# Mutating a minibinder against very short patch repair endonuclease

The target is very short patch repair endonuclease.

Target sequence: MDVHSPEQRSFNMSRIRGKDTQPEIMVRRWLWANGYRYRLYRKDLPGKPDIVLSKYRAAIFVHGCYWHRHGCRMTTTPESRKDFWITKFNDTIKRDKSNVRALLEKSWRVMVIWECSLHGKDADFDLVAKQIKDFLHSDVRYFASGSHVID

Starting binder: NPNEKLKKLYIKLTKKYKLRKDIYDLLKFFVERGDADEEDVKVLVEMLKEQFKNNPEVQKILKKALQ

Structure prediction before any mutation:
């Protein structure tokens, strides 16, 4: 076990230097380049959505698949201390559902963008960009990208 | 600060050692998000102590992280 995996080395370099490689940054840069106005971290909204587009009454969450328990290939389960981590994950799932429900009750439209749709083997940013545009220019109340659930 | 503790552990350990996948995924998550609490640190350190039980250098690093 003496050799670092390429994945572990690559993550160390990119994540320590800053936020430029985060999935959320990819989405924000696209929105900006395409003329969309947004605000970050509206504290007055349930769940403090990552991106808020008031013109479209839209709240966008960019969720990490591991922590928010998407159920895709990236949603692995710890081999030890399972009870501790499963409890923490279940609390996160409950909180996420409660936040989406509260936003919908306040007449907000909600889009969830899963990390696996933005980077990795199953990523397709062009598709995600199209989905964002379609969502914003529709009356759909809820949409989630990256539906790669492992059976 | 729990998040700074985990960031320091991540840097020190991944430079020289291969982490067990579940531990690596959890560390990567917290380093990325910055929302760990003291109990998260304690549990992660316990998991690291299990993986590196026969490595005195790592055990010294882990002991210091809990201070």
């Amino acid at each position: 076990m003496d050799v670092h995996s390429p994945e572990q080395r690559s993550f160390n370099m990119s994540r320590i230097r800053g936020k430029d490689t985060q999935p959320e940054i990819m989405v924000r840069r696209w929105l900006w380049a395409n003329g969309y106005r947004y605000r970050l971290y509206r504290k007055d909204l349930p769940g403090k959505p990552d991106i808020v587009l008031s013109k479209y009454r839209a709240a966008i969450f960019v969720h990490g698949c591991y922590w928010h328990r998407h159920g895709c290939r990236m949603t692995t389960t710890p081999e030890s201390r399972k009870d501790f981590w499963i409890t923490k994950f279940n609390d996160t799932i409950k909180r996420d559902k409660s936040n989406v429900r509260a936003l919908l009750e306040k007449s907000w439209r909600v889009m969830v963008i899963w990390e696996c749709s933005l980077h990795g083997k199953d990523a397709d940013f062009d598709l995600v960009a199209k989905q964002i545009k379609d969502f914003l220019h529709s009356d759909v109340r809820y949409f989630a990208s990256g539906s790669h659930v492992i059976d | 600060n729990p998040n700074e503790k985990l960031k320091k552990l991540y840097i020190k350990l991944t430079k020289k050692y291969k982490l067990r996948k579940d531990i690596y995924d959890l560390l990567k998550f917290f380093v990325e998000r910055g929302d760990a609490d003291e109990e998260d640190v304690k549990v992660l350190v316990e998991m690291l102590k299990e993986q590196f039980k026969n490595n005195p250098e790592v055990q010294k690093i882990l002991k210091k992280a809990l201070q």

All structures and effects on binding described here are inferred by computation, not observed in experiments.

## Helices 1 and 2

The first mutant carries L26V in binder helix 2, and its predicted effect is neutral. Leucine rests against target Y66, P78 and W85, while the shorter valine keeps the aromatic contacts but misses P78. Binder Y10 also loses target N12. The starting binder remains the template, the best design so far, on which each mutant is built and against which it is judged.

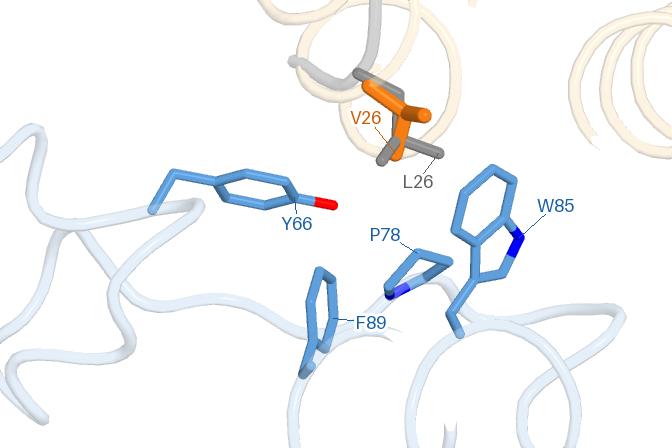
L26V beside target Y66, P78, W85 and F89, with the old side chain gray, the new one orange and target residues blue. Throughout, dashed lines are the polar contacts of just the one model drawn; the text follows the consensus of the predictions, so the two can differ.

K7E in helix 1 and R33A in helix 2 together have a positive predicted effect. K7 only grazes target I16, whereas glutamate forms a salt bridge with target R17. Position 33 makes no lasting contact in either form. The binder moves, giving up helix 1 packing against target F11, N12 and I16. The new charge pair may help, but neither mutation is tested alone. Both enter the template.

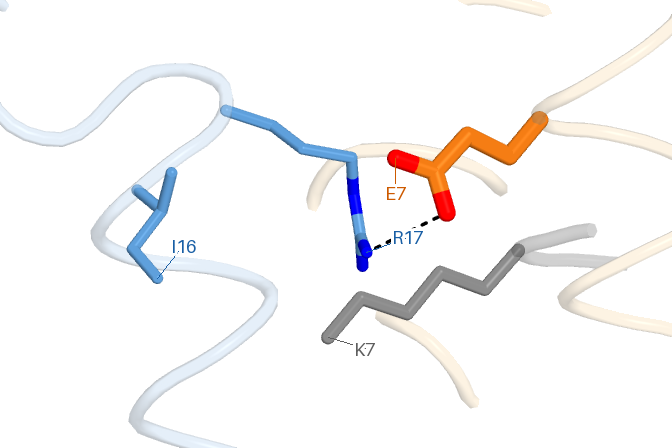
K7E with target I16 and R17.

For E32Y, in helix 2, the predicted effect is negative. The glutamate only brushes target S14. Tyrosine lies against target Q22 and E24 and hydrogen-bonds to the latter, with the binder repositioned. These added contacts may come at the expense of the overall fit.

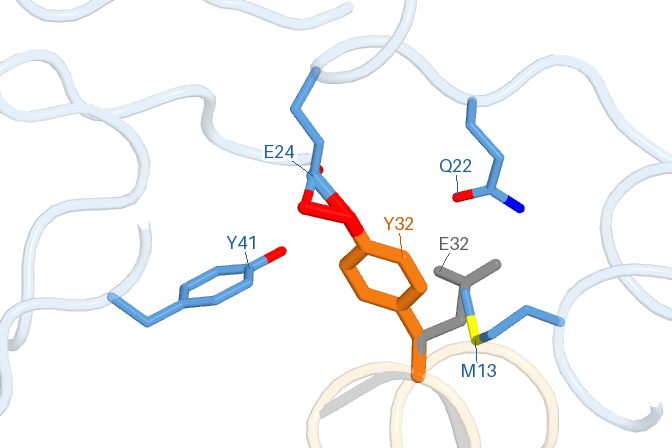
E32Y near target M13, Q22, E24 and Y41, with the old binder laid onto the new pose.

## Helices 2 and 3 and the loop between them

Combining D22N in helix 2 with D40Y in helix 3 gives a strongly negative predicted effect. In the template, D22 sits against target P78 and E79 and hydrogen-bonds to the E79 backbone, while D40 pairs with target K88. The mutant cannot be placed reliably. Tyrosine cannot form that salt bridge, although either mutation could be responsible.

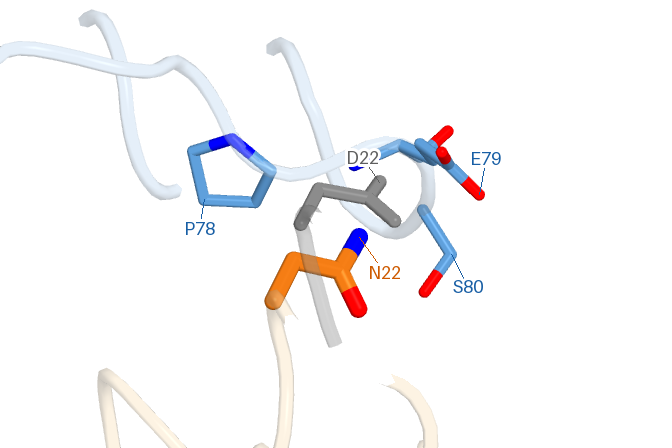
D22N beside target P78, E79 and S80.

E39H, in helix 3, is strongly negative in the prediction. Both side chains touch target F84, but the binder settles differently. The contacts do not explain the loss, though removing an acid near the target's basic R81 and K88 might contribute.

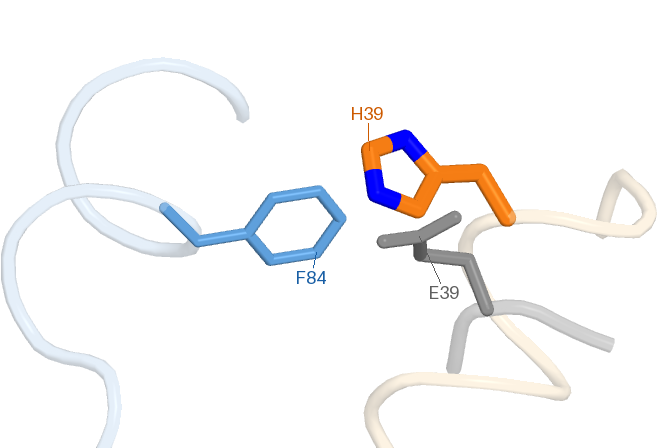
E39H with target F84.

The mutant with F29M in helix 2 and M47E in helix 3 has a negative predicted effect. M29 keeps target W67 and adds Y66. E47 trades methionine's packing against target R81 and W85 for a hydrogen bond to S80. As the binder moves, its F30 loses target W67 and its E50 loses the salt bridge to target R81. A charged group may be a poor substitute for nonpolar contact with tryptophan, but the two mutations are not separated.

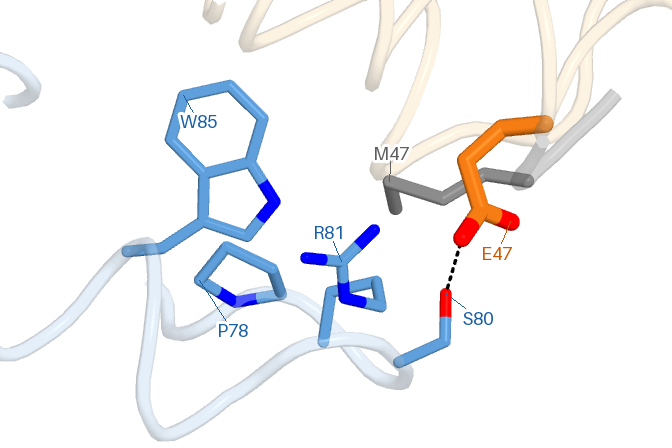
M47E among target P78, S80, R81 and W85.

With D25M in helix 2 and L44S in helix 3, the predicted effect is strongly negative. D25 contacts target Y66 and L44 contacts target W85 in the template, and no dependable arrangement emerges for the mutant. Small, polar serine plausibly leaves W85 poorly covered, though D25M may share the blame.

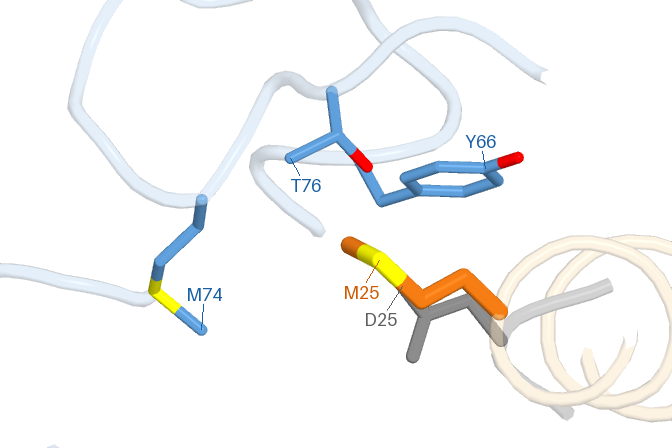
D25M near target Y66, M74 and T76, with the mutant laid onto the template's pose.

L26K in helix 2, together with N54D in a loop, has a large negative predicted effect. L26 nestles among target Y66, P78 and W85, whereas N54 has no regular partner on the target. The mutant's placement is uncertain. Putting a charge in that hydrophobic patch is the likelier cause, though it is not isolated.

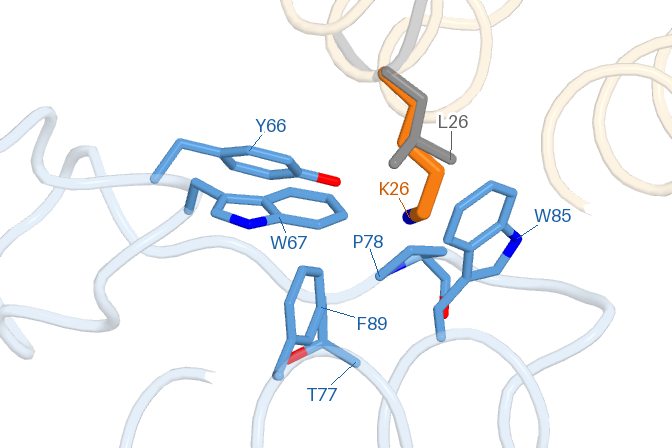
L26K laid onto the template's pose, among target residues including Y66, P78 and W85.

On its own, D22Y in helix 2 has a strongly negative predicted effect. Aspartate hydrogen-bonds to the backbone of target E79, despite that residue's like charge nearby. With tyrosine, the model finds no convincing binding mode. This target loop probably suits a compact hydrogen-bond acceptor better than a bulky ring.

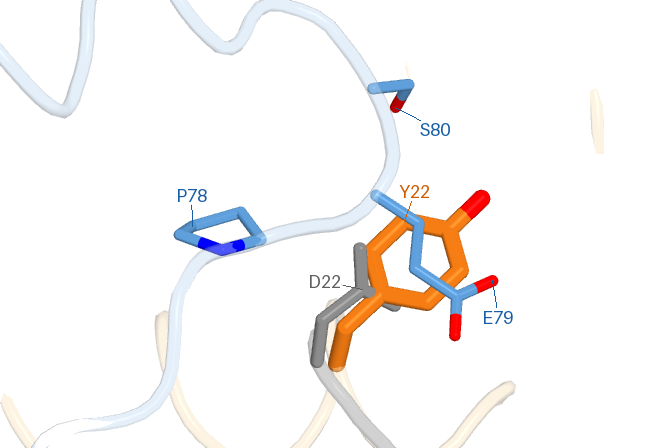
D22Y beside target P78, E79 and S80.

Pairing A33V in helix 2 with M47L in helix 3 is predicted to be strongly negative. A33 has no persistent contact in the template, M47 lies along target R81 and W85, and the mutant's position is unresolved. Both mutations add branching while staying nonpolar, so shape may be the problem at either site.

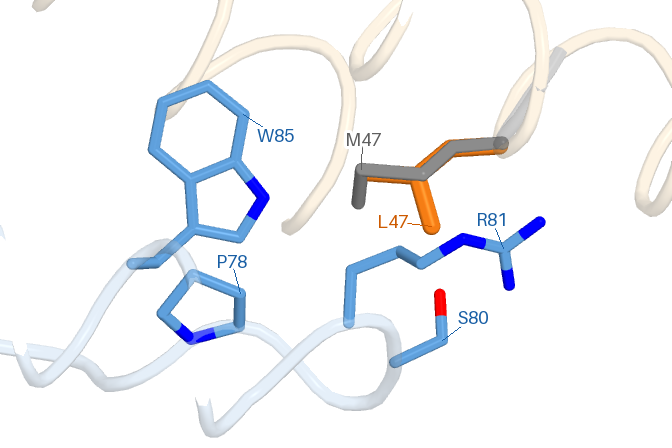
M47L laid onto the template's pose, with target P78, S80, R81 and W85.

L26V returns in helix 2, now on the template carrying K7E and R33A, and the predicted effect is negative. Valine again keeps target Y66 and W85 and loses P78. This time binder D22 also stops packing against target E79. A looser hold on that loop may explain why a previously tolerated mutation now has a cost.

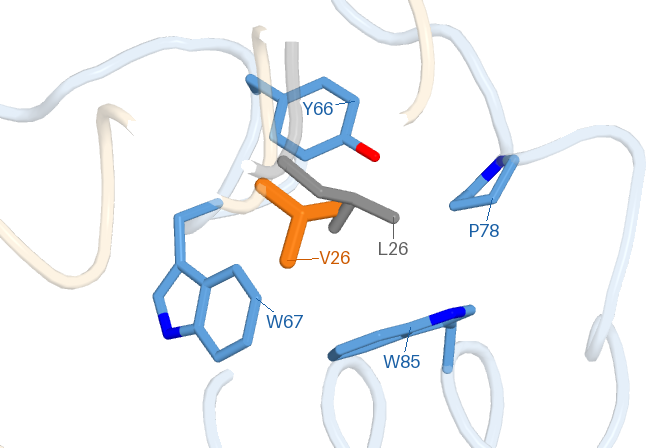
L26V with target Y66, W67, P78 and W85.

D37R reverses a charge in the loop between helices 2 and 3, with a negative predicted effect. Aspartate forms a salt bridge with target K88, while arginine finds no stable partner and may be repelled by the lysine. Binder E39 picks up a bridge to K88 and binder V31 reaches target M13, apparently without compensating.

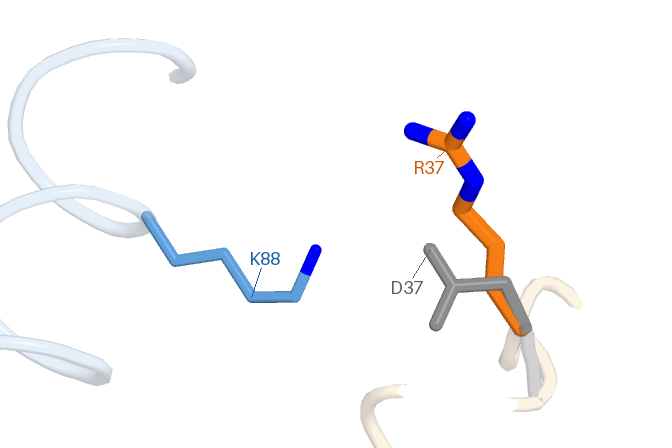
D37R and target K88, with the old binder laid onto the new pose.

## Around target Y66 and W67

F30A, in helix 2, has a strongly positive predicted effect. Phenylalanine touches target W67 and W85, and alanine keeps only W67. The binder reseats itself: its F29 moves from target W67 to Y66, its E7 gains target I16, and its E32 approaches the like-charged target E115. The large ring may have prevented the helix from settling against the tryptophans. F30A joins K7E and R33A in the template.

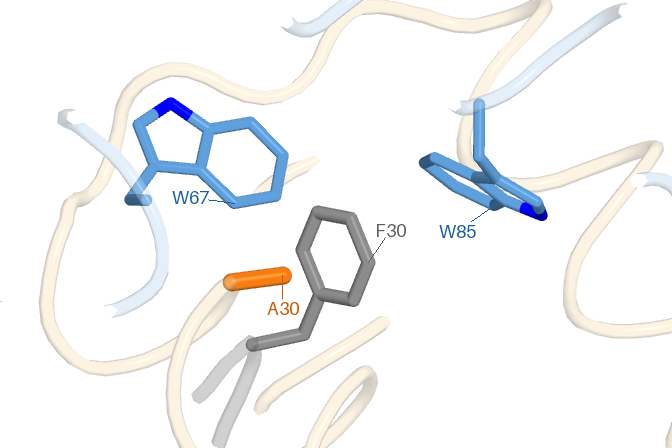
F30A with target W67 and W85.

The predicted effect of A33I, in helix 2, is negative. In this template alanine touches target W67, and so does isoleucine. However, binder D35 loses both its hydrogen bond and its packing with W67, and binder E7 loses target I16. The larger side chain seems to crowd its neighbour away from the tryptophan.

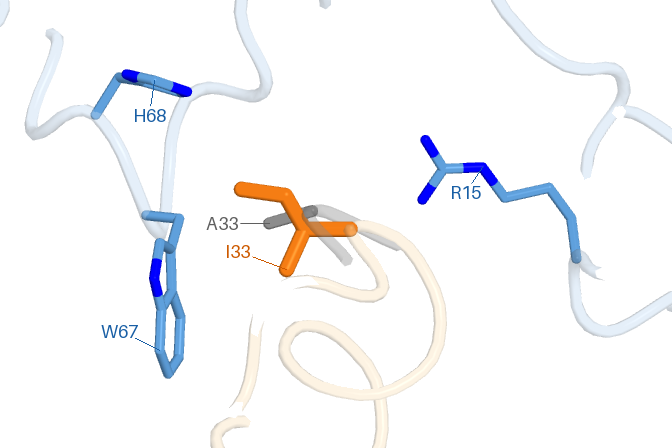
A33I near target R15, W67 and H68.

D22E and D25E lengthen two acids in helix 2, for a neutral predicted effect. E22 keeps target P78 and the hydrogen bond to the E79 backbone, gives up packing with E79, and adds hydrogen bonding to S80. Where D25 only skims target Y66 and T76, E25 rests on the first and hydrogen-bonds to the second. Binder M47 also reaches S80. Greater side-chain flexibility may offset these gains, and the template keeps its aspartates.

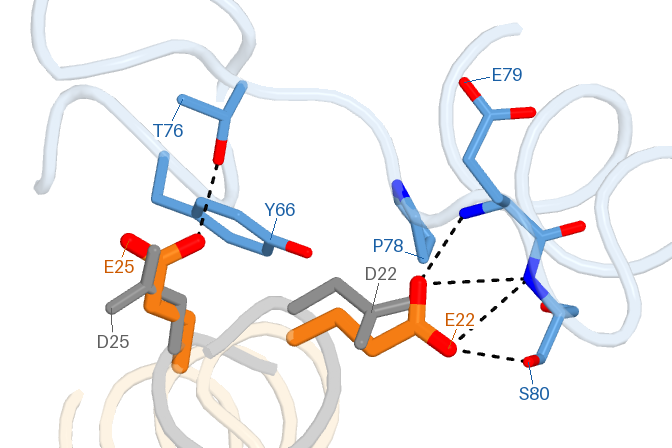
D22E and D25E with target Y66, T76, P78, E79 and S80.

D35L, in the loop after helix 2, comes out neutral in the prediction. Aspartate touches and hydrogen-bonds to target W67 and forms a salt bridge with target R95. Leucine retains only the packing with W67. Nonpolar contact may be worth about as much as those polar bonds, which must compete with water. D35 stays.

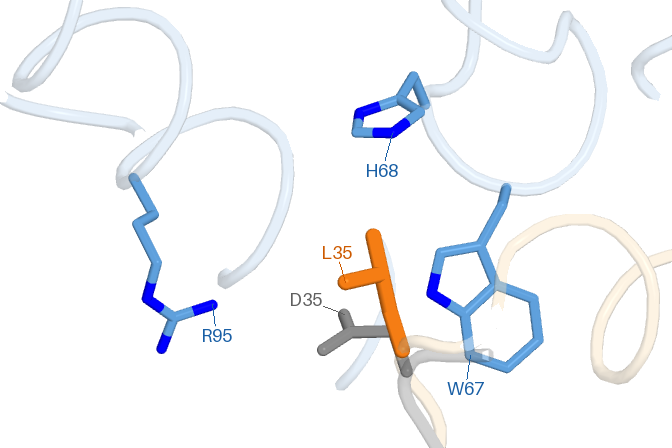
D35L beside target W67, H68 and R95.

## The binder's N-terminus

E4Q removes a charge from helix 1, and the predicted effect is neutral. Neither side chain engages the target consistently, which fits the result. The template is unchanged.

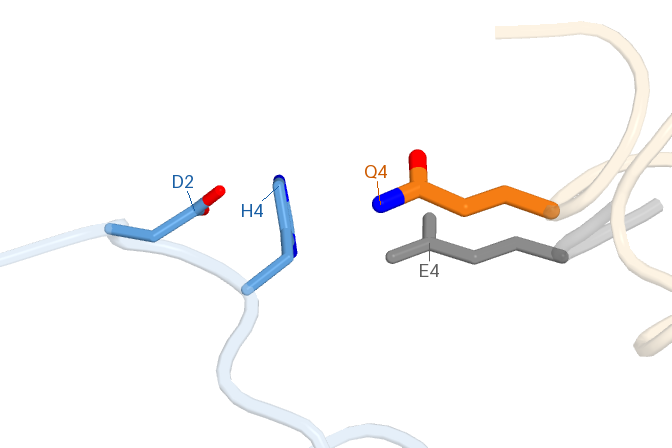
E4Q with target D2 and H4.

At the tip of the binder chain, N1S has a neutral predicted effect. Neither asparagine nor serine holds on to the target, so there is probably little to gain or lose. The mutation is not kept.

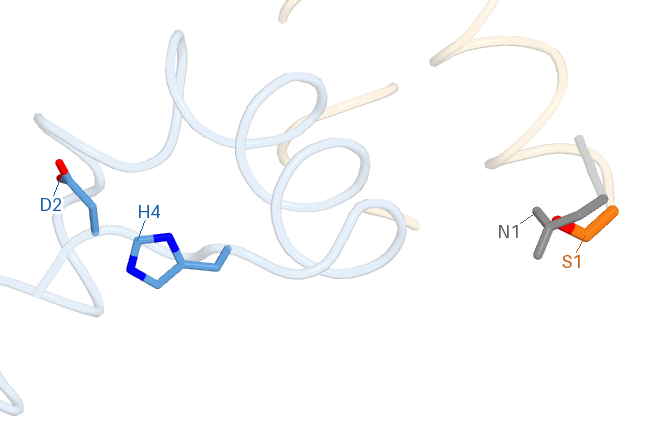
N1S with target D2 and H4.

## The whole interface

The best design carries K7E, F30A and R33A, whose combined predicted effect relative to the start is strongly positive.

Final binder: NPNEKLEKLYIKLTKKYKLRKDIYDLLKFAVEAGDADEEDVKVLVEMLKEQFKNNPEVQKILKKALQ

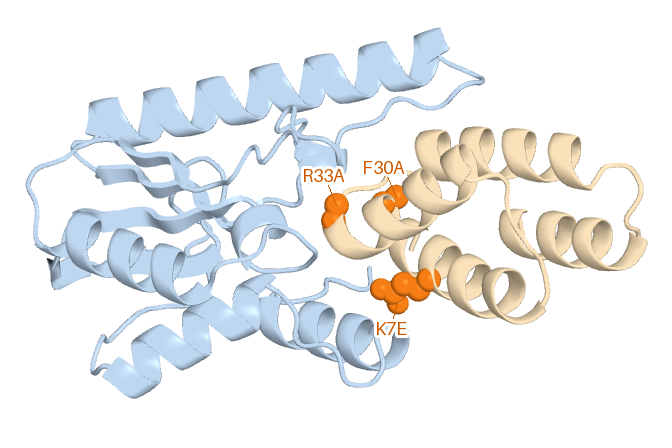
The final complex, with the target pale blue, the binder pale orange and the side chains changed by K7E, F30A and R33A as orange spheres.

The predictions favor a nonpolar face on helices 2 and 3, shaped to the target's aromatic residues. Binder L26 spans target Y66, P78 and W85, with F29 also on Y66, while binder V43, L44 and M47 gather around W85. Opposite target W67, small side chains fare best: alanine is preferred to phenylalanine at position 30 and to isoleucine at 33.

Around this core, the predictions favor acids. Binder D40 pairs with target K88, E46 and E50 with target R81, and E32 with target R17. Binder D35 pairs with target R95, though leucine serves about as well. Binder E7 ends up beside Y10 on target I16, without its earlier salt bridge. The target loop from P78 to S80 is held by binder R20 and an acid at 22, where glutamate is tolerated alongside D25E.

The modelled results argue against a bulky ring at 22 or 32, a shorter side chain at 26, arginine at 37 and histidine at 39. Paired mutations suggest, less firmly, avoiding charged or polar groups at 26, 44 and 47. Extra contacts alone do not ensure better predicted binding to this target.